# Minibinder design against a Maricaulis STAS domain-containing protein

The target was a STAS domain-containing protein from Maricaulis sp.

Target sequence: MPDGSNIDWLDISTLSISADAPQAPLDWLHTFEEISERNHTGRPVRYLFDLSLSGLDMTADDAIELAGFFVDLTPSKTAIALVSSDIENPSLGELIFRNALRGGGFQVCVFSELAAAQTWLSLFVSSCERKGLKCGPSCEFALTTACPVTDMPAPTV

Starting binder: GLTFEEAKRIVKEAQDSYNENNDTDIYLSDEEIKEIAAEAKKNFPDSLLKASPYKRNAIIISLYELLR

Folding the sequences together gives this model.
Amino acid sequence: MPDGSNIDWLDISTLSISADAPQAPLDWLHTFEEISERNHTGRPVRYLFDLSLSGLDMTADDAIELAGFFVDLTPSKTAIALVSSDIENPSLGELIFRNALRGGGFQVCVFSELAAAQTWLSLFVSSCERKGLKCGPSCEFALTTACPVTDMPAPTV
Amino acid sequence: GLTFEEAKRIVKEAQDSYNENNDTDIYLSDEEIKEIAAEAKKNFPDSLLKASPYKRNAIIISLYELLR
């Protein structure tokens, strides 16, 4: 779409969000409202945020507010896969965004490539899908494996 | 503004919160606590005390990751 962000269903339970270029925090808020409208039933949905072209270059204060807004808008706290523009050198804002989403109840993993993110999300199979039923508000996703790449380890050192 | 002692308290509270929420037993050394507290005071001198525990925890975890 010409507004710089794109929201597509990859399958019945997976919503993909991307942007072709860097977005202002207000544009991301607008996008999150659109995501909420796309899933107005509130049923469990897996999210893929492809930030490979846009990045997430914003202040720490903006990142925390943006993440909080998404948490408030999203009733089912499922899985989020983030495709990073620079997985080895995240900004403080990017780190805050990830950790605020985790603190809000999401399982969040970061990937350098879209295919890896899609593979990880495919491991989250809803209870309805396992039973051959369509997903509805009462479906739950099975918990799966920990992040395969660069999740924050416990600070045990 | 945020004092160094207030920042250290918030770091310790975030450690406890993380352990409770993740069923872990994380132990930051005194030196790690001081380092994170100094960075928090530097980056959030006016906003950290106003922030909810949720926001404080996200900030502290992120500073730990950044400093590593």
């Amino acid at each position: 779409m010409p507004d710089g962000s794109n929201i597509d269903w990859l399958d019945i339970s997976t919503l993909s969000i991307s942007a072709d270029a860097p977005q202002a925090p207000l544009d991301w808020l607008h996008t999150f409202e659109e995501i909420s409208e796309r899933n107005h039933t509130g049923r469990p949905v897996r999210y893929l945020f492809d930030l490979s072209l846009s990045g997430l270059d914003m202040t720490a204060d903006d990142a925390i507010e943006l993440a909080g807004f998404f948490v408030d808008l999203t009733p089912s706290k499922t899985a989020i896969a983030l495709v990073s523009s620079d997985i080895e050198n995240p900004s403080l804002g990017e780190l805050i965004f990830r950790n605020a989403l985790r603190g809000g109840g999401f399982q969040v993993c970061v990937f350098s490539e879209l295919a890896a993110a899609q593979t990880w999300l495919s491991l989250f199979v809803s209870s309805c899908e396992r039973k051959g039923l369509k997903c509805g508000p009462s479906c739950e996703f099975a918990l799966t494996t920990a992040c395969p790449v660069t999740d924050m380890p416990a600070p045990t050192v | 503004g945020l004092t160094f002692e207030e920042a250290k308290r918030i770091v310790k509270e975030a450690q406890d919160s993380y352990n409770e929420n993740n069923d872990t037993d994380i132990y930051l050394s005194d030196e790690e606590i001081k380092e994170i507290a100094a960075e928090a005071k530097k980056n959030f001198p006016d906003s950290l005390l106003k922030a909810s525990p949720y926001k404080r925890n996200a900030i502290i975890i992120s500073l730990y990751e950044l400093l590593r």

All structures and outcomes here were computed rather than measured, with each change judged by how a prediction model rated the interface.

## 1. Ser62→Leu and Leu66→Ile

In the binder's third helix, Ser62 lay against target Leu95 and Ile96, hydrogen bonding to their backbones and to Asn99. Binder Leu66 touched target Leu92 and Leu95.

Predicted binding was much weaker, and the starting design remained the parent. The variant could not be placed reliably on the target. Leucine lacks serine's hydroxyl and may have been too large for the spot, though Ile66 could also have contributed.

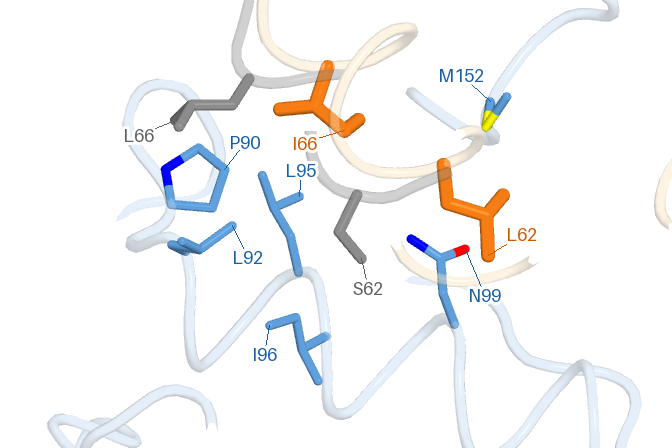
Ser62→Leu and Leu66→Ile overlaid on the parent's pose near target Leu92, Leu95, Ile96 and Asn99, with old side chains gray, new ones orange and target residues blue. In every panel, a dashed line is a polar contact in that particular model; the text goes by what most predictions agree on, which may be fewer bonds.

## 2. Leu63→Asp

Binder Leu63, in helix 3, rested against target Leu92.

The replacement was predicted to be strongly deleterious and was dropped. No trustworthy binding arrangement emerged, probably because a carboxylate is costly to bury beside a leucine, which offers nothing to replace the water it loses.

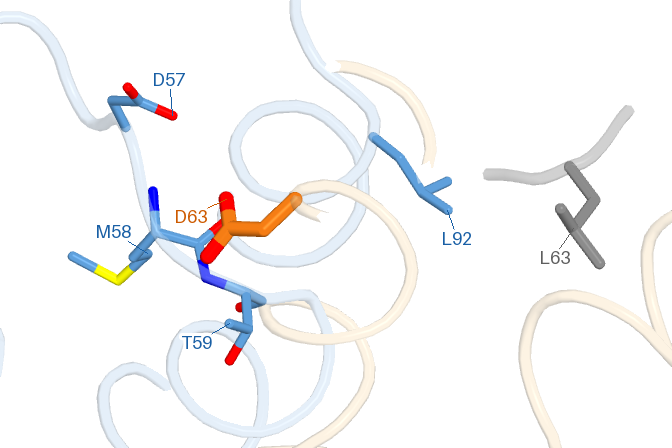
Leu63→Asp overlaid on the parent's pose, with target Asp57, Met58, Thr59 and Leu92.

## 3. Tyr54→His and Glu65→Ile

Both positions lay in binder helix 3. Tyr54 touched target Ala100 and Gly103 and hydrogen bonded to the Ala100 backbone. Glu65 touched target Leu95 and hydrogen bonded to Asn99.

Predicted affinity was far lower, so the parent stayed. The binder shifted, with His54 touching only target Gly103 and bonding to its backbone. Ile65 met target Leu95, Met152 and Pro153 but could not bond to Asn99. Either the smaller ring or that missing bond may have mattered.

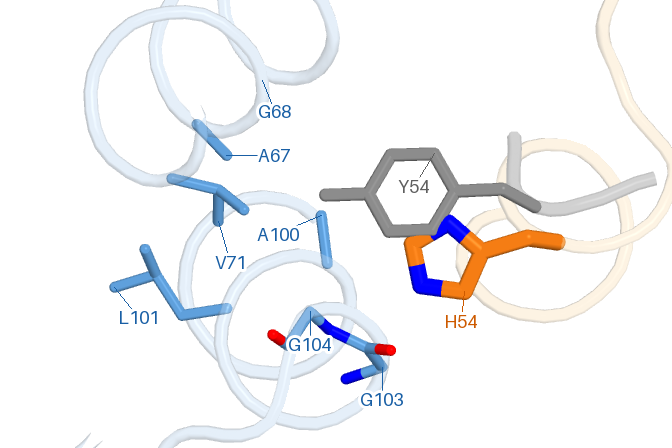
Tyr54→His near target Ala100, Gly103 and Gly104.

## 4. Tyr54→Arg and Tyr64→Phe

Binder Tyr54 lay over target Ala100 and Gly103, while binder Tyr64, further along helix 3, touched target Met152.

The modelled interaction got weaker, and neither replacement was kept. Arg54 retained only the Gly103 contact, and Phe64 made no consistent contact with the target. A flexible, charged chain may suit the small target residues less well than tyrosine did, but the two losses could not be separated.

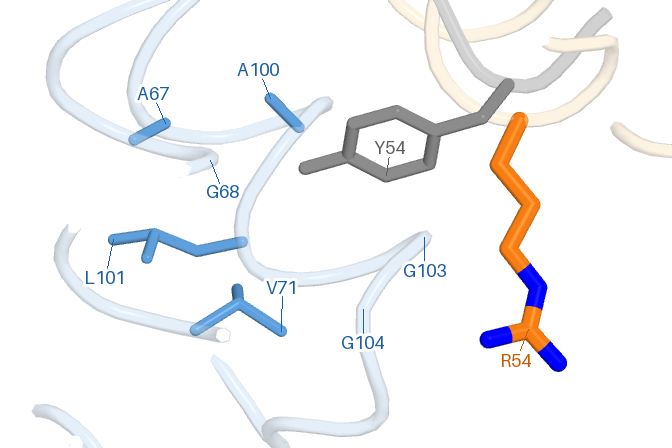
Tyr54→Arg near target Ala100, Gly103 and Gly104.

## 5. Leu66→Tyr

Near the end of helix 3, binder Leu66 sat against target Leu92 and Leu95.

Predicted binding was stronger, and this variant became the parent. Tyr66 kept both leucine contacts and reached target Ser91, suggesting that a broad ring covered this largely nonpolar patch better. Binder Ile59 also gained a contact with target Ile64. The improvement came even though binder Tyr54 lost its contact and hydrogen bond with Ala100, and binder Lys55 lost its salt bridge to target Glu65.

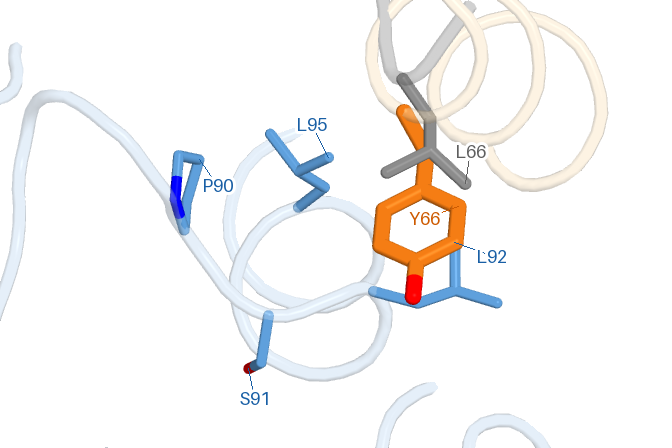
Leu66→Tyr with target Pro90, Ser91, Leu92 and Leu95.

## 6. Lys55→Ala and Tyr66→Lys

In helix 3, binder Lys55 touched target Ile64, and the newly adopted Tyr66 covered target Ser91, Leu92 and Leu95.

The pair was predicted to be deleterious and was discarded. The binder moved, although Ala55 still touched Ile64. Lys66 hydrogen bonded to target Asn89 and the Pro90 backbone but kept only Leu95 of the ring's partners. Exposed polar bonds probably made a poor substitute for aromatic packing, though Ala55 may have shared the cost.

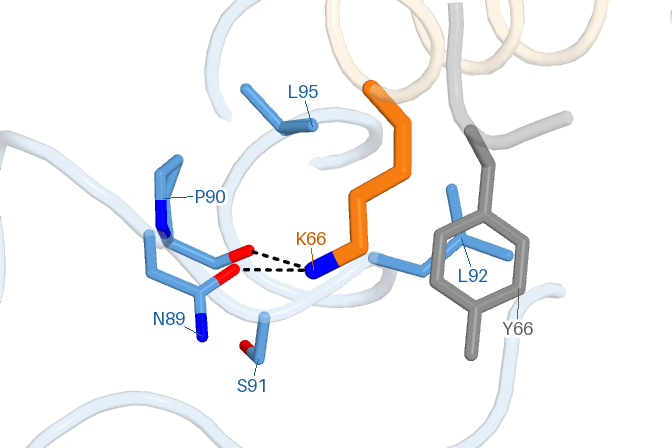
Tyr66→Lys with target Asn89, Pro90, Leu92 and Leu95.

## 7. Tyr54→Glu and Glu65→Gln

Binder Tyr54 now lay on target Gly103 and Gly104. Binder Glu65 touched target Leu95 and hydrogen bonded to Asn99.

Predicted affinity was lower, leaving the parent unchanged. Gln65 preserved both interactions and added a bond to the target Asp151 backbone, whereas Glu54 only grazed Gly103. Glycines leave the backbone open for a flat ring to lie on, so losing the tyrosine was the likelier cause, although it was not tested alone.

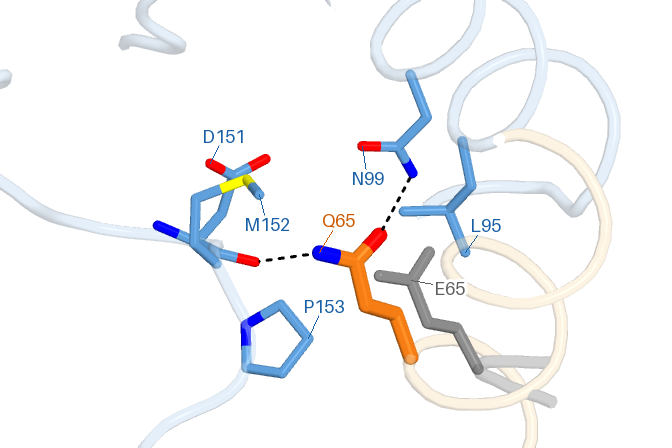
Glu65→Gln with target Leu95, Asn99 and Asp151.

## 8. Ile59→Phe

Binder Ile59, in helix 3, touched target Ile64.

The modelled interaction got weaker, and Ile59 was retained. Phe59 met target Ala60 and Ile96 instead, while binder Phe44 lost its contacts with target Ala60 and Asp61. The larger ring seems to have competed with Phe44 for the same surface. New contacts elsewhere, including binder Leu48 with target Ile64, did not compensate.

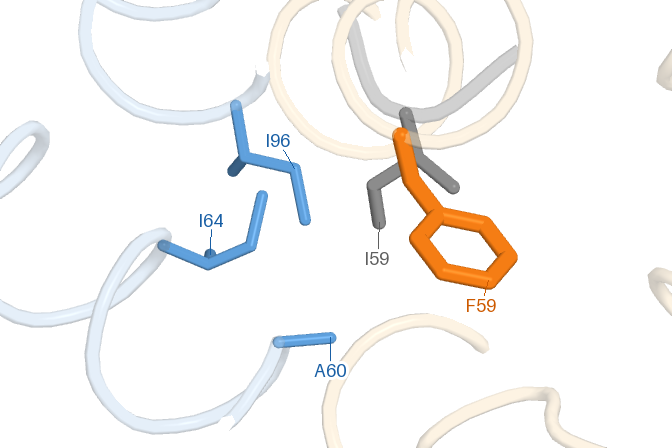
Ile59→Phe with target Ala60, Ile64 and Ile96.

## 9. Phe44→Tyr and Ala58→Lys

Phe44, in the binder loop before helix 3, contacted target Ala60, Asp61 and Ile96. Binder Ala58, within that helix, sat against target Asn99 and Ala100.

Predicted binding was far weaker, and the pair was rejected. The model found no convincing position for the binder. A long, charged lysine may not have fitted where a methyl group had been, or the added hydroxyl at 44 may have been buried without a partner.

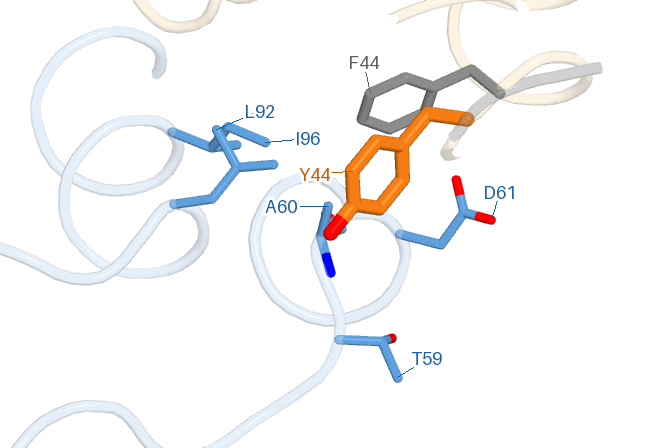
Phe44→Tyr overlaid on the parent's pose, with target Ala60, Asp61 and Ile96.

## 10. Glu65→Trp

Binder Glu65 lay beside target Leu95 and hydrogen bonded to target Asn99.

This replacement was predicted to be deleterious, so the parent stood. Trp65 touched Leu95 and target Asp151 but made no bond to Asn99. Reaching that amide with a polar group appeared more useful here than adding bulk.

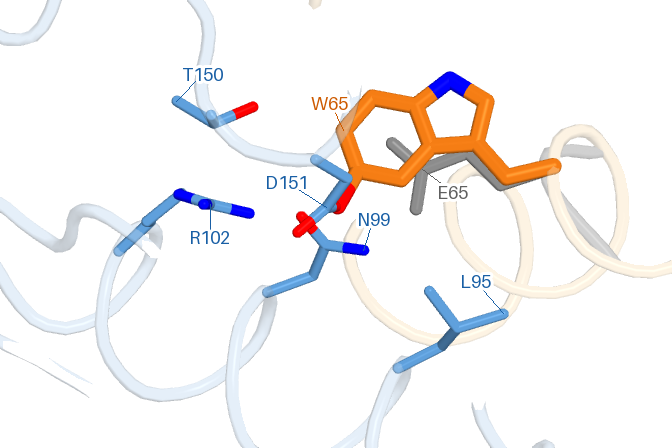
Glu65→Trp with target Leu95, Asn99 and Asp151.

## 11. Asn43→Lys and Tyr54→Trp

Asn43, at the end of binder helix 2, only brushed target Asp61. Binder Tyr54 covered target Gly103 and Gly104.

Predicted affinity was lower, and both original residues stayed. Lys43 touched target Leu92, while Trp54 met target Gly68, Ala100 and Gly103 but not Gly104. The contacts did not clearly explain the decline, which could have come from either replacement.

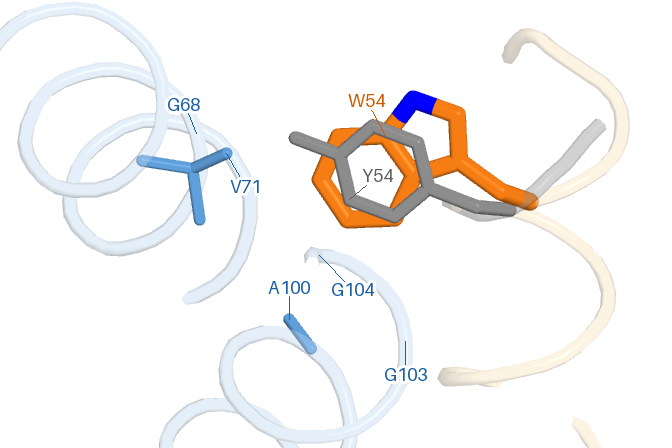
Tyr54→Trp with target Gly68, Ala100, Gly103 and Gly104.

## 12. Tyr66→Arg

The ring of binder Tyr66 spanned target Ser91, Leu92 and Leu95.

The modelled interaction got much weaker, and Tyr66 was kept. Arg66 touched only Leu92, the binder shifted, and its Phe44 lost contact with target Asp61. Together with the lysine variant in step 6, this suggested that a long, positively charged chain could not stand in for a ring on this leucine patch.

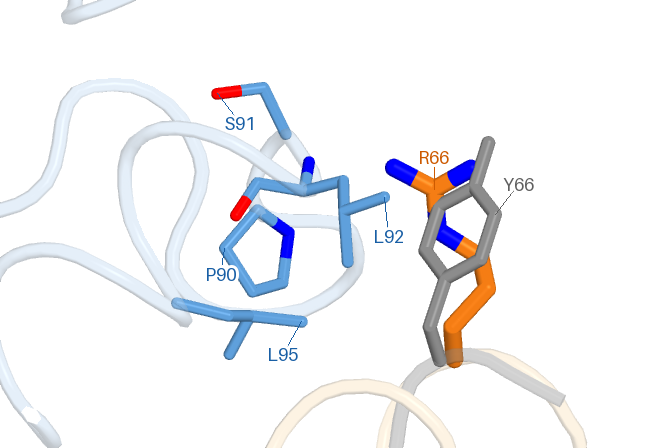
Tyr66→Arg with target Ser91, Leu92 and Leu95.

## 13. Ala58→Thr

The methyl group of binder Ala58 rested on target Asn99 and Ala100.

Predicted binding was weaker, so the parent was unchanged. Thr58 kept both contacts and added target Ile64, and binder Tyr54 regained its bond to the Ala100 backbone. However, binder Ser62, a helical turn away, lost its bond to the target Ile96 backbone. The branched side chain may have kept the helix from seating closely.

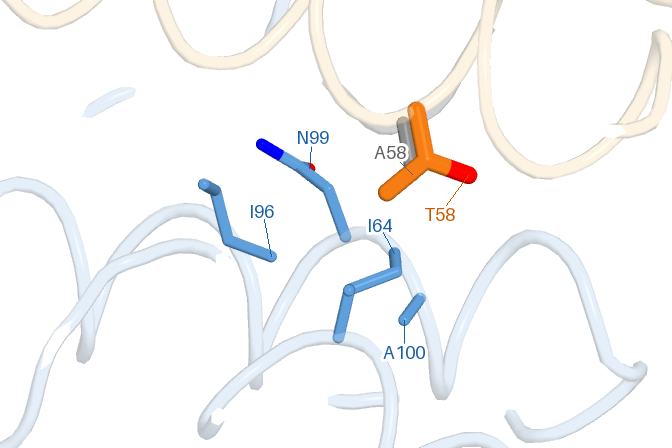
Ala58→Thr with target Ile64, Ile96, Asn99 and Ala100.

## 14. Ala58→Ile

This step replaced the same binder alanine, facing target Asn99 and Ala100, with a larger nonpolar residue.

It was predicted to be deleterious and was not adopted. Ile58 touched the same two residues, but binder Ser62 again lost its bond to the Ile96 backbone, and binder Tyr54 left target Gly104. Since polar and nonpolar replacements disrupted the same bond, size or branching was the probable problem.

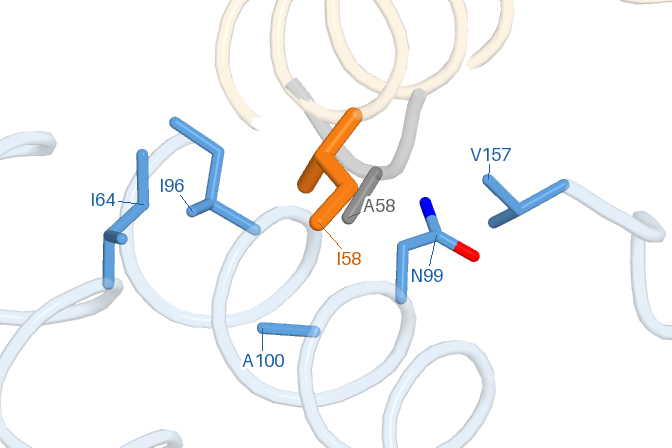
Ala58→Ile with target Ile96, Asn99 and Ala100.

## 15. Leu63→Val

Binder Leu63 had target Leu92 as its partner.

Predicted affinity was about the same, and the parent was retained. The shorter Val63 scarcely reached Leu92, so close packing there seemed dispensable. The loss with aspartate in step 2 therefore more likely reflected its charge than its shorter length.

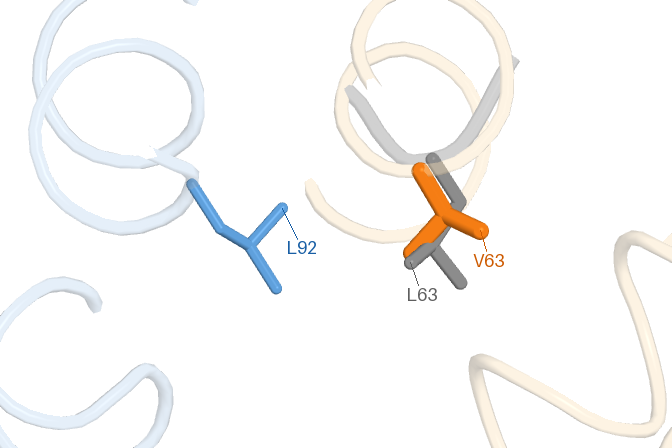
Leu63→Val beside target Leu92.

## 16. Ser62→Thr and Leu63→Met

Binder Ser62 touched target Leu95 and Ile96 and hydrogen bonded to their backbones and to Asn99. Its neighbour Leu63 touched target Leu92.

The pair was predicted to be neutral and was not carried forward. Thr62 kept the packing and the Asn99 bond but lost both backbone bonds, while Met63 still met Leu92. Binder Asp46 gained a backbone hydrogen bond to target Asp61, though this brought like charges together. A small hydroxyl residue at 62 appeared adequate, possibly with help from gains elsewhere.

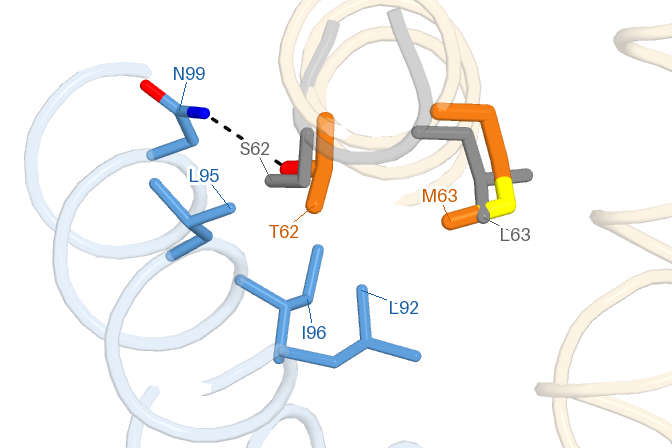
Ser62→Thr and Leu63→Met with target Leu92, Leu95, Ile96 and Asn99.

## 17. Asn43→His and Leu63→Ile

Binder Asn43 made only glancing contact with target Asp61, and binder Leu63 lay against target Leu92.

The modelled interaction got stronger, making this variant the new parent. His43 settled against target Ala60 and Leu92, whereas Ile63 hardly touched Leu92. The imidazole ring plausibly extended coverage of the nonpolar surface next to binder Phe44, but neither replacement was tested alone.

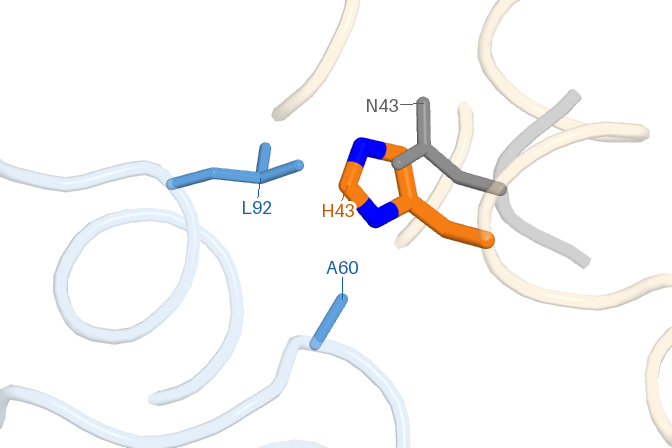
Asn43→His with target Ala60 and Leu92.

## 18. Ser47→Asp and Glu65→Asp

Binder Ser47, in the loop, hydrogen bonded to target Asp61, and binder Glu65 hydrogen bonded to target Asn99.

Predicted binding was much weaker, and the parent stayed. Asp47 had no lasting target contact, and Asp65 touched target Leu95 without bonding to Asn99. Asp47 was probably repelled by Asp61, while Asp65 may have been too short to reach its partner. The salt bridge from binder Lys55 to target Glu65 returned but did not offset the losses.

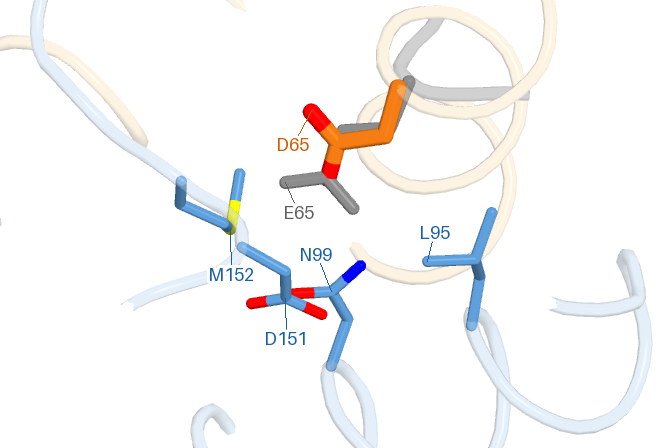
Glu65→Asp with target Leu95, Asn99, Asp151 and Met152.

## What the predictions favor

The best design came from step 17 and carried Asn43→His, Leu63→Ile and Leu66→Tyr. Its interface was modelled with confidence, and its predicted binding was far stronger than that of the starting design.

Final binder: GLTFEEAKRIVKEAQDSYNENNDTDIYLSDEEIKEIAAEAKKHFPDSLLKASPYKRNAIIISIYEYLR

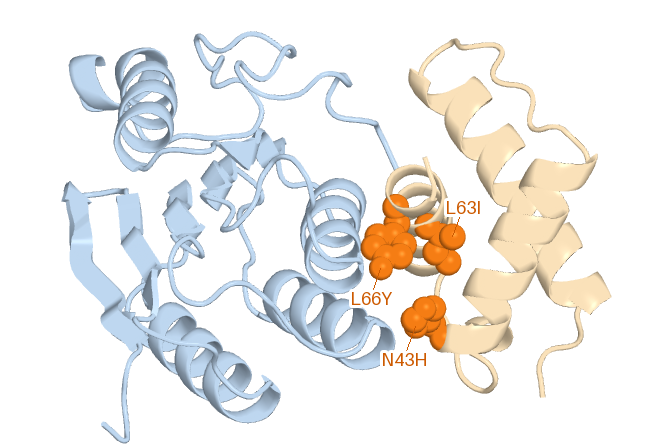
The whole final complex, with the target pale blue, the binder pale orange and side chains that differ from the start shown as orange spheres.

The predictions favored a binder helix lying close against target Leu92 through Gly104, with small residues at its centre. Alanine suited binder position 58, opposite target Asn99 and Ala100. Position 62 appeared to need a small hydroxyl side chain, with serine bonding to Asn99 and the backbones of Leu95 and Ile96.

Rings were favored around this centre. Binder Tyr66 covered target Ser91, Leu92 and Leu95, and was the only improvement isolated by a single replacement. Binder His43 and Phe44 shared the surface around target Ala60, and Tyr54 lay on target Gly103 and Gly104. Every variant without Tyr54 had weaker predicted binding, though each carried a second change.

Binder position 65 seemed to need a polar side chain long enough to reach target Asn99, and Ser47 supplied an uncharged partner for target Asp61. Isoleucine suited position 59, against target Ile64, while position 63 accepted several nonpolar residues. Binder Tyr18 and Asn21 touched target Pro155 and Thr156, but their importance was untested.

The predictions argued against charged side chains at binder positions 63 and 66, extra bulk at 58, 59 and 65 and, less certainly, leucine at 62 or an acid facing target Asp61. New contacts were generally not favored when they came at the expense of the hydrogen bonds and ring packing already in place.